# Designing a nanobody against a Bergeyella zoohelcum immunity protein

The target is an immunity protein 40 domain-containing protein from Bergeyella zoohelcum, and the binder is a 120-residue nanobody. Nothing here comes from experiment: the structures and the effects on binding are all computational predictions.

Target sequence: MKRIEQLKDIKSISLVNYGVNNIAFNIQDIKKVLNILKRLNIAVKGGDIWIMRNGELHLTYDNWFCDQLENEMYLMYVERSIEKTQTYIDNYPLDDHAYVEIVI

Starting nanobody: QVQLQESGGGLVQPGGSLRLSCAASGSPFIFDLMGWYRQAPGKQREQVATILTNGVAGYADSVKGRFTISRDNAKNTVYLQMNSLKPEDTAVYYCNALLDSFYQPDTQSWGQGTQVTVSS

Backbone model:
């Protein structure tokens, strides 16, 4: 996630201070992130939800994953994984303090 | 128990058409992904065409422009219209359906297969 130039204009928070080599986006920005990943043909393997409280992020242990099926065409895996991610996020309770870590 | 029943296979001359159908029973849920795989003798099973609940479809390069996948979500049924058939399309065609679960590993169901033979 951290080395994708097309995401540079979407505000993110580094998770390095929490022991994770990744970044998180506010949940309200995830549709934009997913649209960019789809255009780049980058599948989403899964993700984790974090909650911002008192200036710090806390892992909620709410997560999802989407593994590629045996002999699945990669471009269909991209589409399926993006759709599964969007479904998970759409069903997540609305919270302006929720941040989403995407694993690719 | 999910059961997938294929129909529509058979023998056809090159250039001909067939329409495969696969009806799912035993599930109260609409499958997130439905599709068709095929396996020719001595070859690995390959994905031919798949379709998501929202209608987004994908095709193997070898069938693009000749095959069309569609689905009827109310009937939990997937269709494969196969036009301009070639001898290399000869294979057993398997219906596949996937439920993406957030609580359990993804569950795939497979049909028994239907033979498609394209021969002069």

Numbering runs sequentially along each chain, with no antibody scheme. The starting design sits against a target helix carrying Glu79, Arg80, Lys84, Thr87 and Tyr88. In the binder's CDR3, Asp100 forms a salt bridge with Arg80, Asp106 pairs with both Arg80 and Lys84, and Phe102 rests against Lys84, Thr87, Tyr88 and the strand residue Trp64. Leu33 of CDR1 and Leu52 and Val56 of CDR2 lean on the same helix around Glu79 and Arg80.

A neighbouring target loop, Leu69 to Met73, meets the binder's Leu98 and Gln108 and the framework residues Arg45 and Gln47. Each variant is built on the best design so far, called the reference, and compared with it.

Variant 1. D100F puts an aromatic ring in place of the binder's Asp100, which pairs with the target's Arg80 and touches Lys84. As a result, predicted affinity increases sharply. Phe100 lies across Arg80, Glu83, Lys84 and Thr87, and the binder's Pro105 settles against Phe65, although Leu33 eases away from Arg80. Long charged side chains have nonpolar stems, and covering these with a broad, flat ring is probably worth more than the lost salt bridge. This variant becomes the reference.

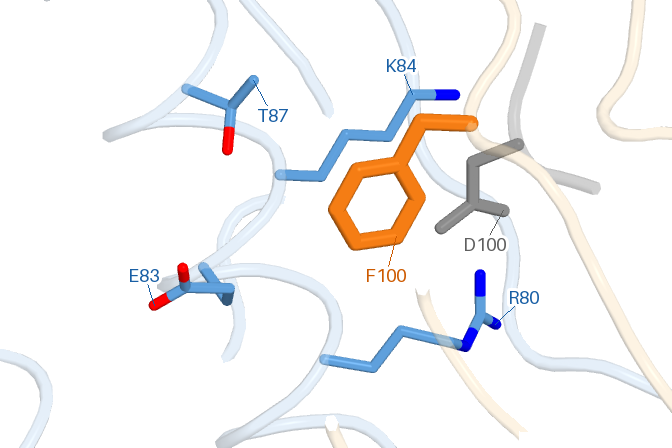
D100F beside the target's Arg80, Glu83, Lys84 and Thr87, with the old side chain in gray, the new one in orange and target residues in blue. Only one of the repeated predictions is pictured each time, with dashes for its possible hydrogen bonds; the text follows the consensus of the predictions, so the two can differ.

Variant 2. Q104G removes the side chain of a CDR3 glutamine that only grazes the target's Phe65. Versus the reference, the modelled variant is probably the stronger binder. Gly104 is just as marginal at the interface, so contacts do not explain the gain. Glycine can adopt backbone angles that are awkward for other residues, which may suit this turn of the loop. The replacement is carried forward.

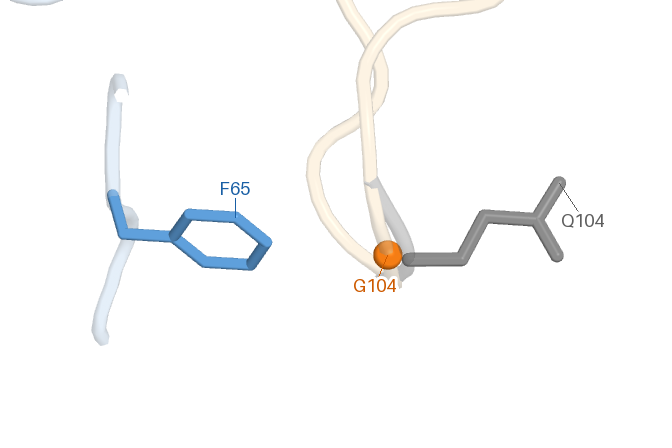
Q104G near the target's Phe65.

Variant 3. L33K brings a positive charge into CDR1, where Leu33 now lightly brushes the target's Arg80. The computed verdict is a large loss. The variant finds no reliable way to sit on the target, so there are no new contacts to read. Repulsion between the lysine and Arg80 is a plausible cause. Leu33 stays.

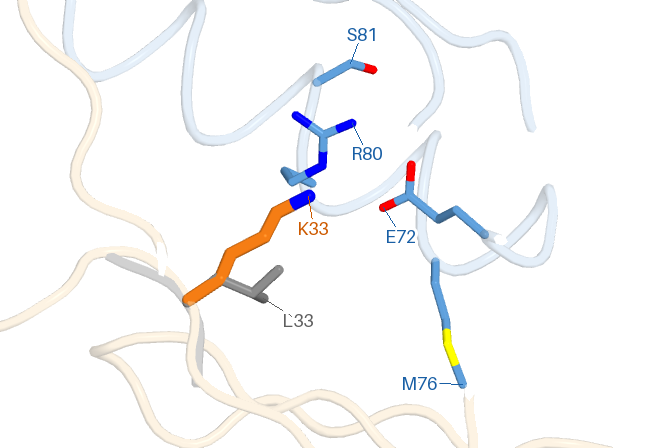
L33K laid onto the earlier design's pose, with the target's Glu72, Met76, Arg80 and Ser81.

Variant 4. G104Y places a large ring at the binder's Gly104, on the fringe of the target's Phe65. The predicted effect is that binding gets weaker. Tyr104 makes little contact with Phe65 despite its size. Elsewhere the binder's Phe102 lets go of Trp64, while Leu52 picks up Arg80. The loop probably gives up the freedom of glycine for little in return, and Gly104 is kept.

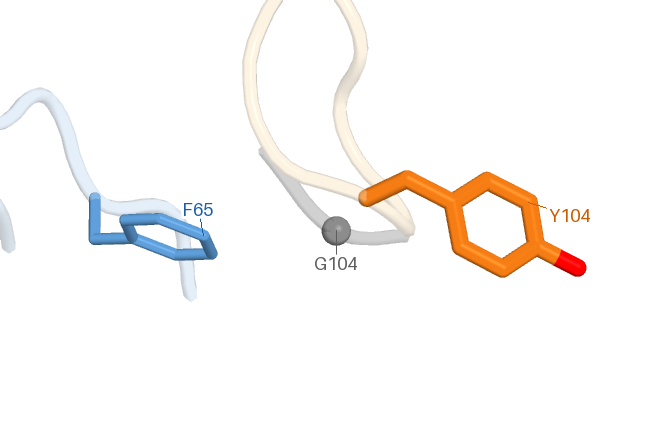
G104Y near the target's Phe65.

Variant 5. F100W enlarges the binder ring that covers the target's Arg80, Glu83, Lys84 and Thr87. Under this replacement, the interface is expected to become weaker. Trp100 touches the same residues, but the binder's Gln108 loses contact with Leu69. The extra bulk may nudge CDR3 out of position without reaching any new partner. Phe100 remains.

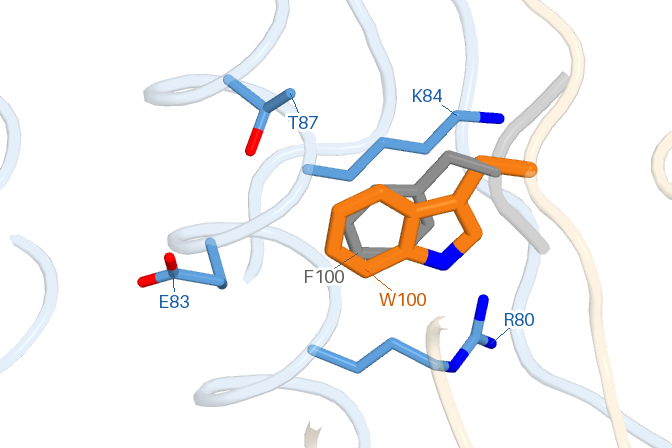
F100W against the target's Arg80, Glu83, Lys84 and Thr87.

Variant 6. F100D trades the ring on the target's Arg80, Glu83, Lys84 and Thr87 for the original aspartate, this time with Gly104 in the loop. As a result, computed affinity falls steeply. Asp100 recovers its salt bridge with Arg80 and still touches Lys84, but leaves Glu83 and Thr87. The binder's Leu52 also moves from Glu83 to Arg80, and Phe102 loses Trp64. Broad coverage again seems to matter more here than a charge pair, and the reference stands.

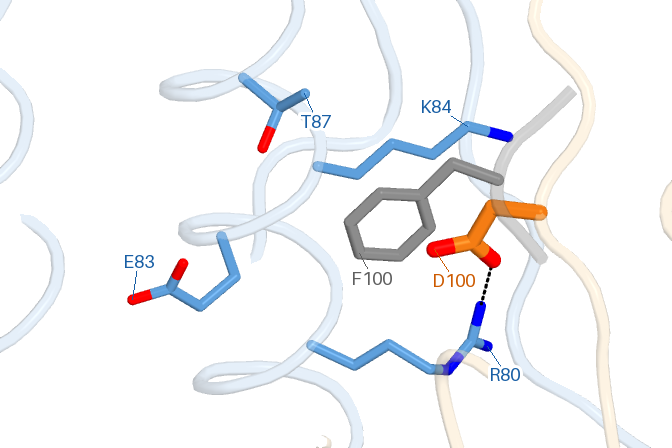
F100D with the target's Arg80, Glu83, Lys84 and Thr87.

Variant 7. Y59F and D106Y come together. The binder's Tyr59 only skims the target's Met73 and Met76, while Asp106 forms salt bridges with Arg80 and Lys84. Versus the reference, this variant is predicted to be a much weaker binder. No dependable docking arrangement emerges. Losing the salt bridges is the more obvious suspect, but this pair of replacements cannot separate that from the loss of the Tyr59 hydroxyl. Neither is kept.

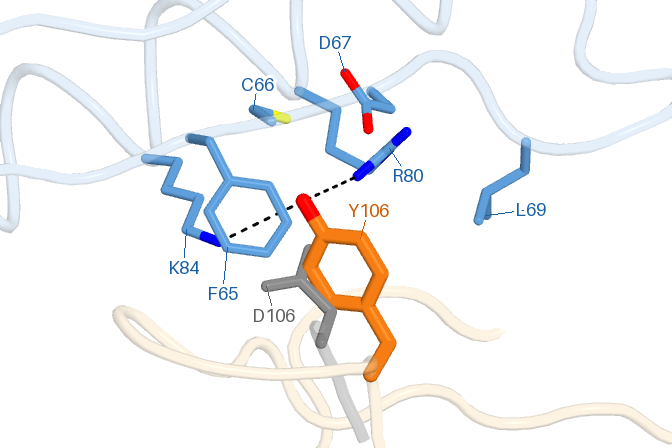
D106Y among the target's Phe65, Cys66, Asp67, Leu69, Arg80 and Lys84.

Variant 8. L52A and V56A trim two CDR2 side chains: Leu52 rests on the target's Glu79 and Glu83, and Val56 on Glu79. The prediction comes out as a loss. Ala52 retains only Glu83, Ala56 has no lasting contact, and the nanobody shifts. In the new position its Leu33 reaches Glu83, Tyr37 meets Met76 and Thr50 hydrogen-bonds to Glu79. However, Arg45 and Gln47 lose their hydrogen bonds at Asn71 and Met73, and Gln47 leaves Glu72. Together, the larger side chains probably brace the binder so that its framework lines up with the target loop. Both stay.

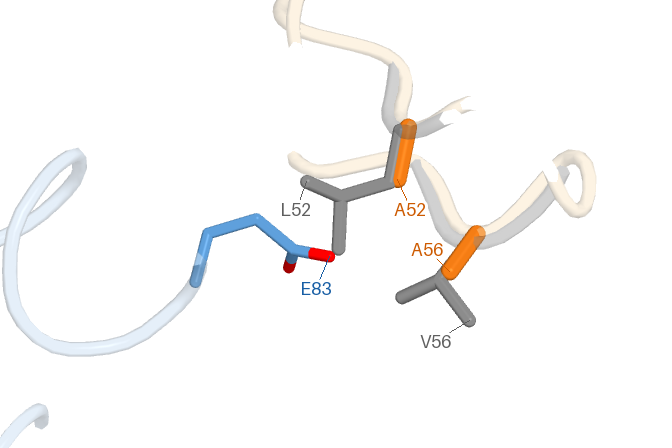
L52A and V56A near the target's Glu83, with the old binder laid onto the new pose.

Variant 9. G58K adds a long, positive side chain to CDR2, where Gly58 makes only glancing contact with the target's Met76. The expected effect is that binding gets much weaker. Lys58 lies against Met76 and Glu79 but forms no salt bridge, and the binder's Leu98 comes off Leu69. There may be too little room for lysine, or the backbone may need glycine here. The reference keeps Gly58.

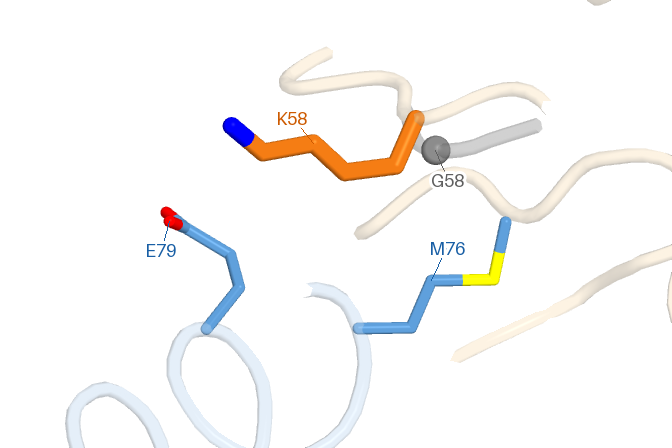
G58K beside the target's Met76 and Glu79.

Variant 10. F100V and S101D alter neighbours in CDR3. Phe100 spans the target's Arg80, Glu83, Lys84 and Thr87, and Ser101 makes a backbone hydrogen bond with Lys84. Under these replacements, the modelled interface becomes weaker. Val100 reaches only Lys84, and Asp101 hardly touches that lysine despite its opposite charge. The binder's Tyr37 and Arg45 gain polar contacts with Glu70 and Leu52 swaps Glu83 for Arg80, while Phe102 loses Trp64 and Gln108 loses Leu69. A looser hold on the helix probably explains the result, though either replacement could contribute. Both are dropped.

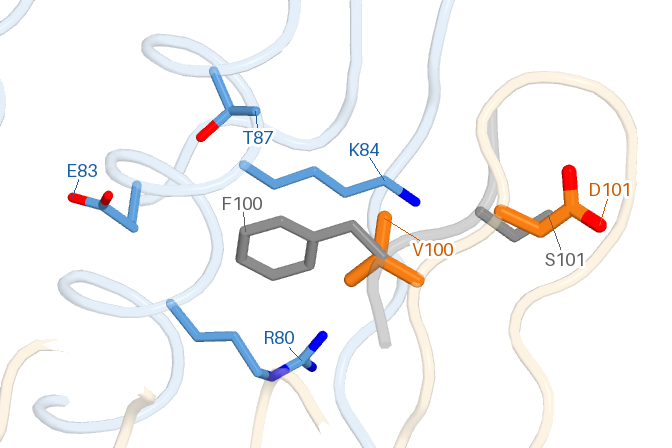
F100V and S101D with the target's Arg80, Glu83, Lys84 and Thr87.

Variant 11. G104S adds a small polar side chain to the binder's Gly104, at the edge of the target's Phe65. As a result, predicted affinity decreases. Ser104 remains barely in contact, and the binder's Phe100 slips off Arg80. Glutamine, tyrosine and now serine all trail glycine, which points to loop shape more than to any direct interaction. Gly104 is retained.

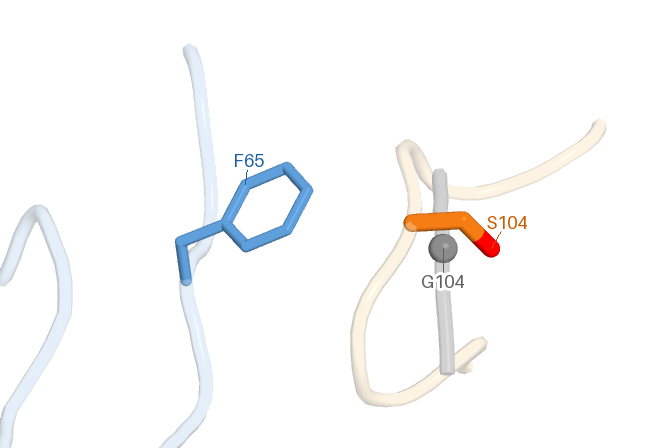
G104S near the target's Phe65.

Variant 12. D106N neutralises the binder aspartate that pairs with the target's Arg80 and Lys84, while keeping nearly the same shape. Versus the reference, the variant is expected to bind far more weakly. It has no convincing bound pose. Because little changes except the charge, this strongly suggests that the salt bridges anchor CDR3, and their loss could be enough to explain variant 7 as well. Asp106 stays.

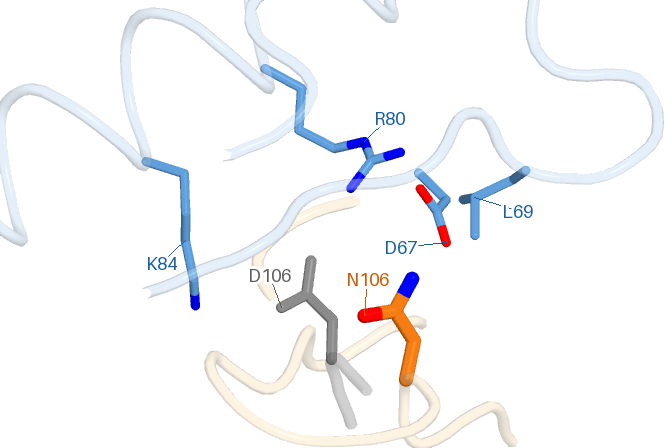
D106N with the target's Asp67, Leu69, Arg80 and Lys84.

Variant 13. F100L substitutes a branched, nonpolar side chain for the binder ring on the target's Arg80, Glu83, Lys84 and Thr87. The computed verdict is a heavy loss. The binder's placement becomes too uncertain to describe contacts. Being hydrophobic is apparently not enough at this position, and the flat face and reach of a ring probably matter too. The reference is unchanged.

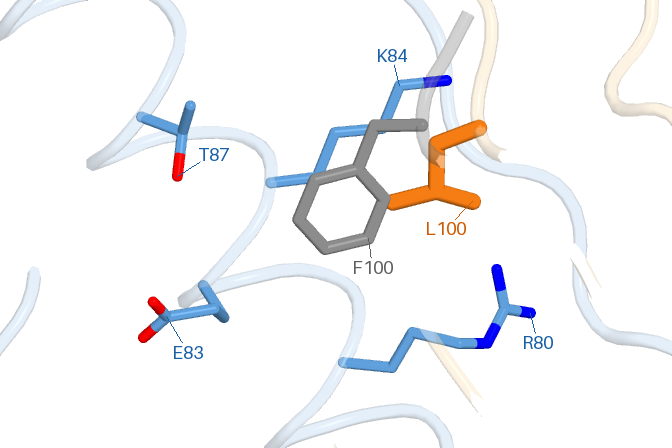
F100L with the target's Arg80, Glu83, Lys84 and Thr87.

Variant 14. F100Y adds just a hydroxyl to the same binder ring, which lies on the target's Arg80, Glu83, Lys84 and Thr87. The likely effect, as modelled, is that binding gets weaker. Tyr100 hydrogen-bonds to Glu83 and still covers Arg80 and Lys84, but gives up Thr87, and the binder's Gln108 leaves Leu69. The hydroxyl may pull the ring from its best position, and a hydrogen bond in competition with water often earns little. Phe100 is kept.

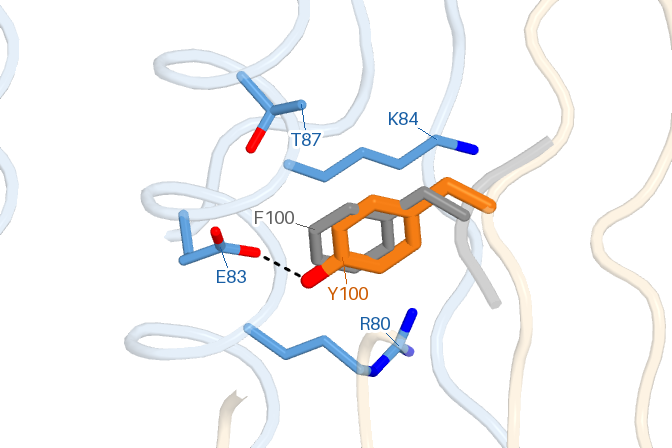
F100Y against the target's Arg80, Glu83, Lys84 and Thr87.

Variant 15. S101N and Y103K change the CDR3 residues on either side of Phe102. Ser101 has a backbone hydrogen bond with the target's Lys84, and Tyr103 has no consistent contact. Under this pair, the interface is predicted to become stronger. Asn101 preserves the hydrogen bond and Lys103 also stays clear of the target, while Phe100 loses Arg80 and Phe102 loses Trp64. The contacts do not account for the improvement, and neither replacement can be credited alone. Both go into the new reference.

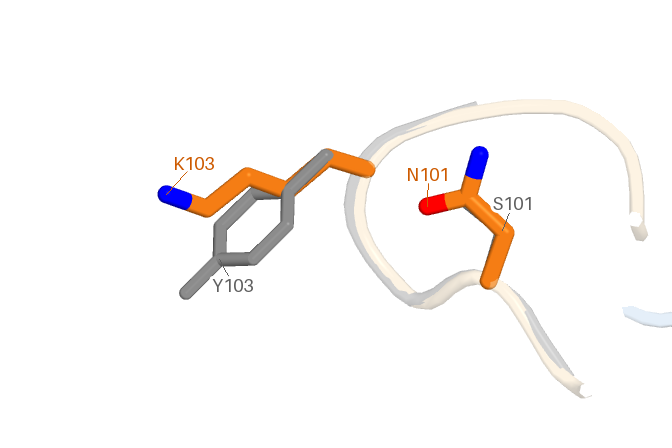
S101N and Y103K, with no target residue close enough to be drawn.

Variant 16. L33E puts a negative charge at the binder's Leu33, which in this reference rests on the target's Arg80. With this replacement, predicted affinity holds about level. Glu33 forms a salt bridge with Arg80 but also sits near the like-charged Glu72, and the binder's Gln47 loses a contact with Met76. Attraction and repulsion probably cancel. With no clear gain, Leu33 stays.

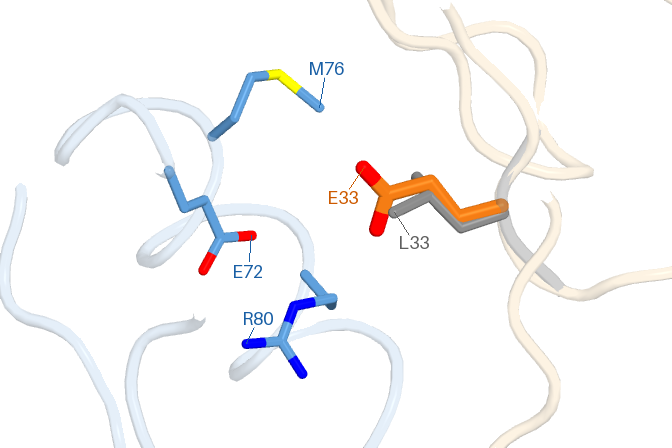
L33E among the target's Glu72, Met76 and Arg80.

Variant 17. P105G exchanges a rigid CDR3 residue for a flexible one, at a point where Pro105 now only grazes the target's Phe65. Versus the reference, the modelled variant is probably the weaker binder. Gly105 grazes Phe65 too, so the contacts offer no explanation. Proline may hold the loop in shape, whereas consecutive glycines could leave it too floppy. Pro105 is retained.

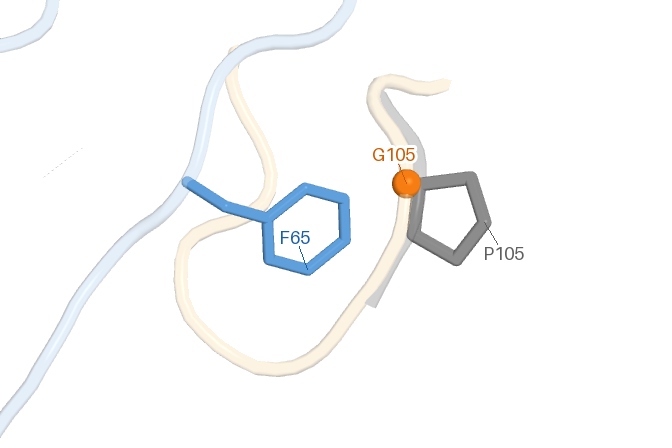
P105G near the target's Phe65.

Variant 18. L33I and F102S are made together. The binder's Leu33 leans on the target's Arg80, and Phe102 on Lys84, Thr87 and Tyr88. The prediction is a large loss. Neither Ile33 nor Ser102 keeps a stable contact, and the nanobody moves, taking Gln47 off Glu72 and both Leu52 and Val56 off Glu79. Removing the ring is the more drastic change and may unseat CDR3, but the isoleucine could share the blame. Neither is carried forward.

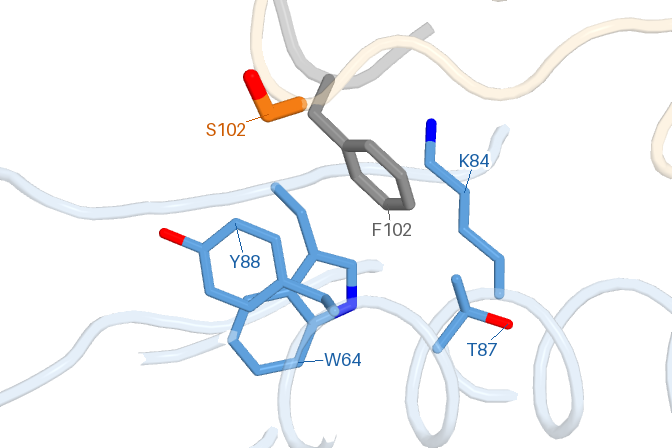
F102S with the target's Trp64, Lys84, Thr87 and Tyr88.

The best design overall is variant 15, which carries D100F, Q104G, S101N and Y103K. It is predicted to bind far better than the starting nanobody, and its interface is modelled with confidence.

Final nanobody: QVQLQESGGGLVQPGGSLRLSCAASGSPFIFDLMGWYRQAPGKQREQVATILTNGVAGYADSVKGRFTISRDNAKNTVYLQMNSLKPEDTAVYYCNALLFNFKGPDTQSWGQGTQVTVSS

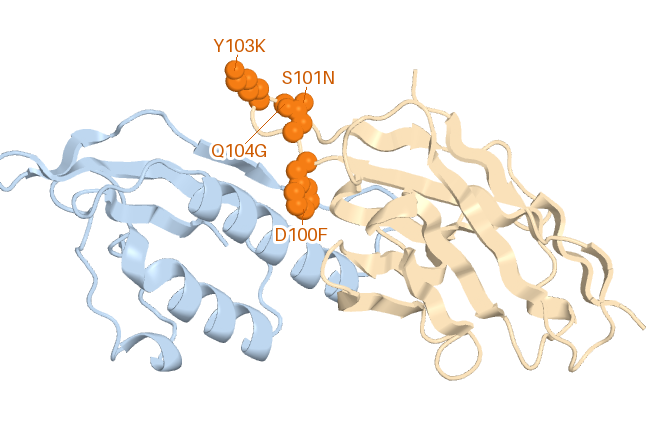
The whole final complex, with the target in pale blue, the binder in pale orange and the side chains that differ from the start as orange spheres.

For this target, the predictions favor a binder that covers the helix from Glu79 to Tyr88 with nonpolar side chains and pins it with a well-placed acid. Position 100 wants phenylalanine, lying on the target's Glu83, Lys84 and Thr87, while position 106 wants a negative charge, here aspartate, facing Arg80 and Lys84. Phe102 extends the covered patch to Tyr88, and Leu52 and Val56 support it at Glu79, although these were only changed in combinations. The framework's Arg45 and Gln47 and the CDR3 residue Gln108 hold the adjoining target loop and were never replaced.

Around that core, the predictions favor Gly104 followed by Pro105, probably for loop shape, and Asn101 with Lys103 as a pair. Position 33 accepts leucine or glutamate. They argue against lysine at 33 or 58, neutralising Asp106, trimming Leu52 and Val56 together, and swapping Phe100 for aspartate, leucine or a larger ring, even when the swap offers a new salt bridge or hydrogen bond.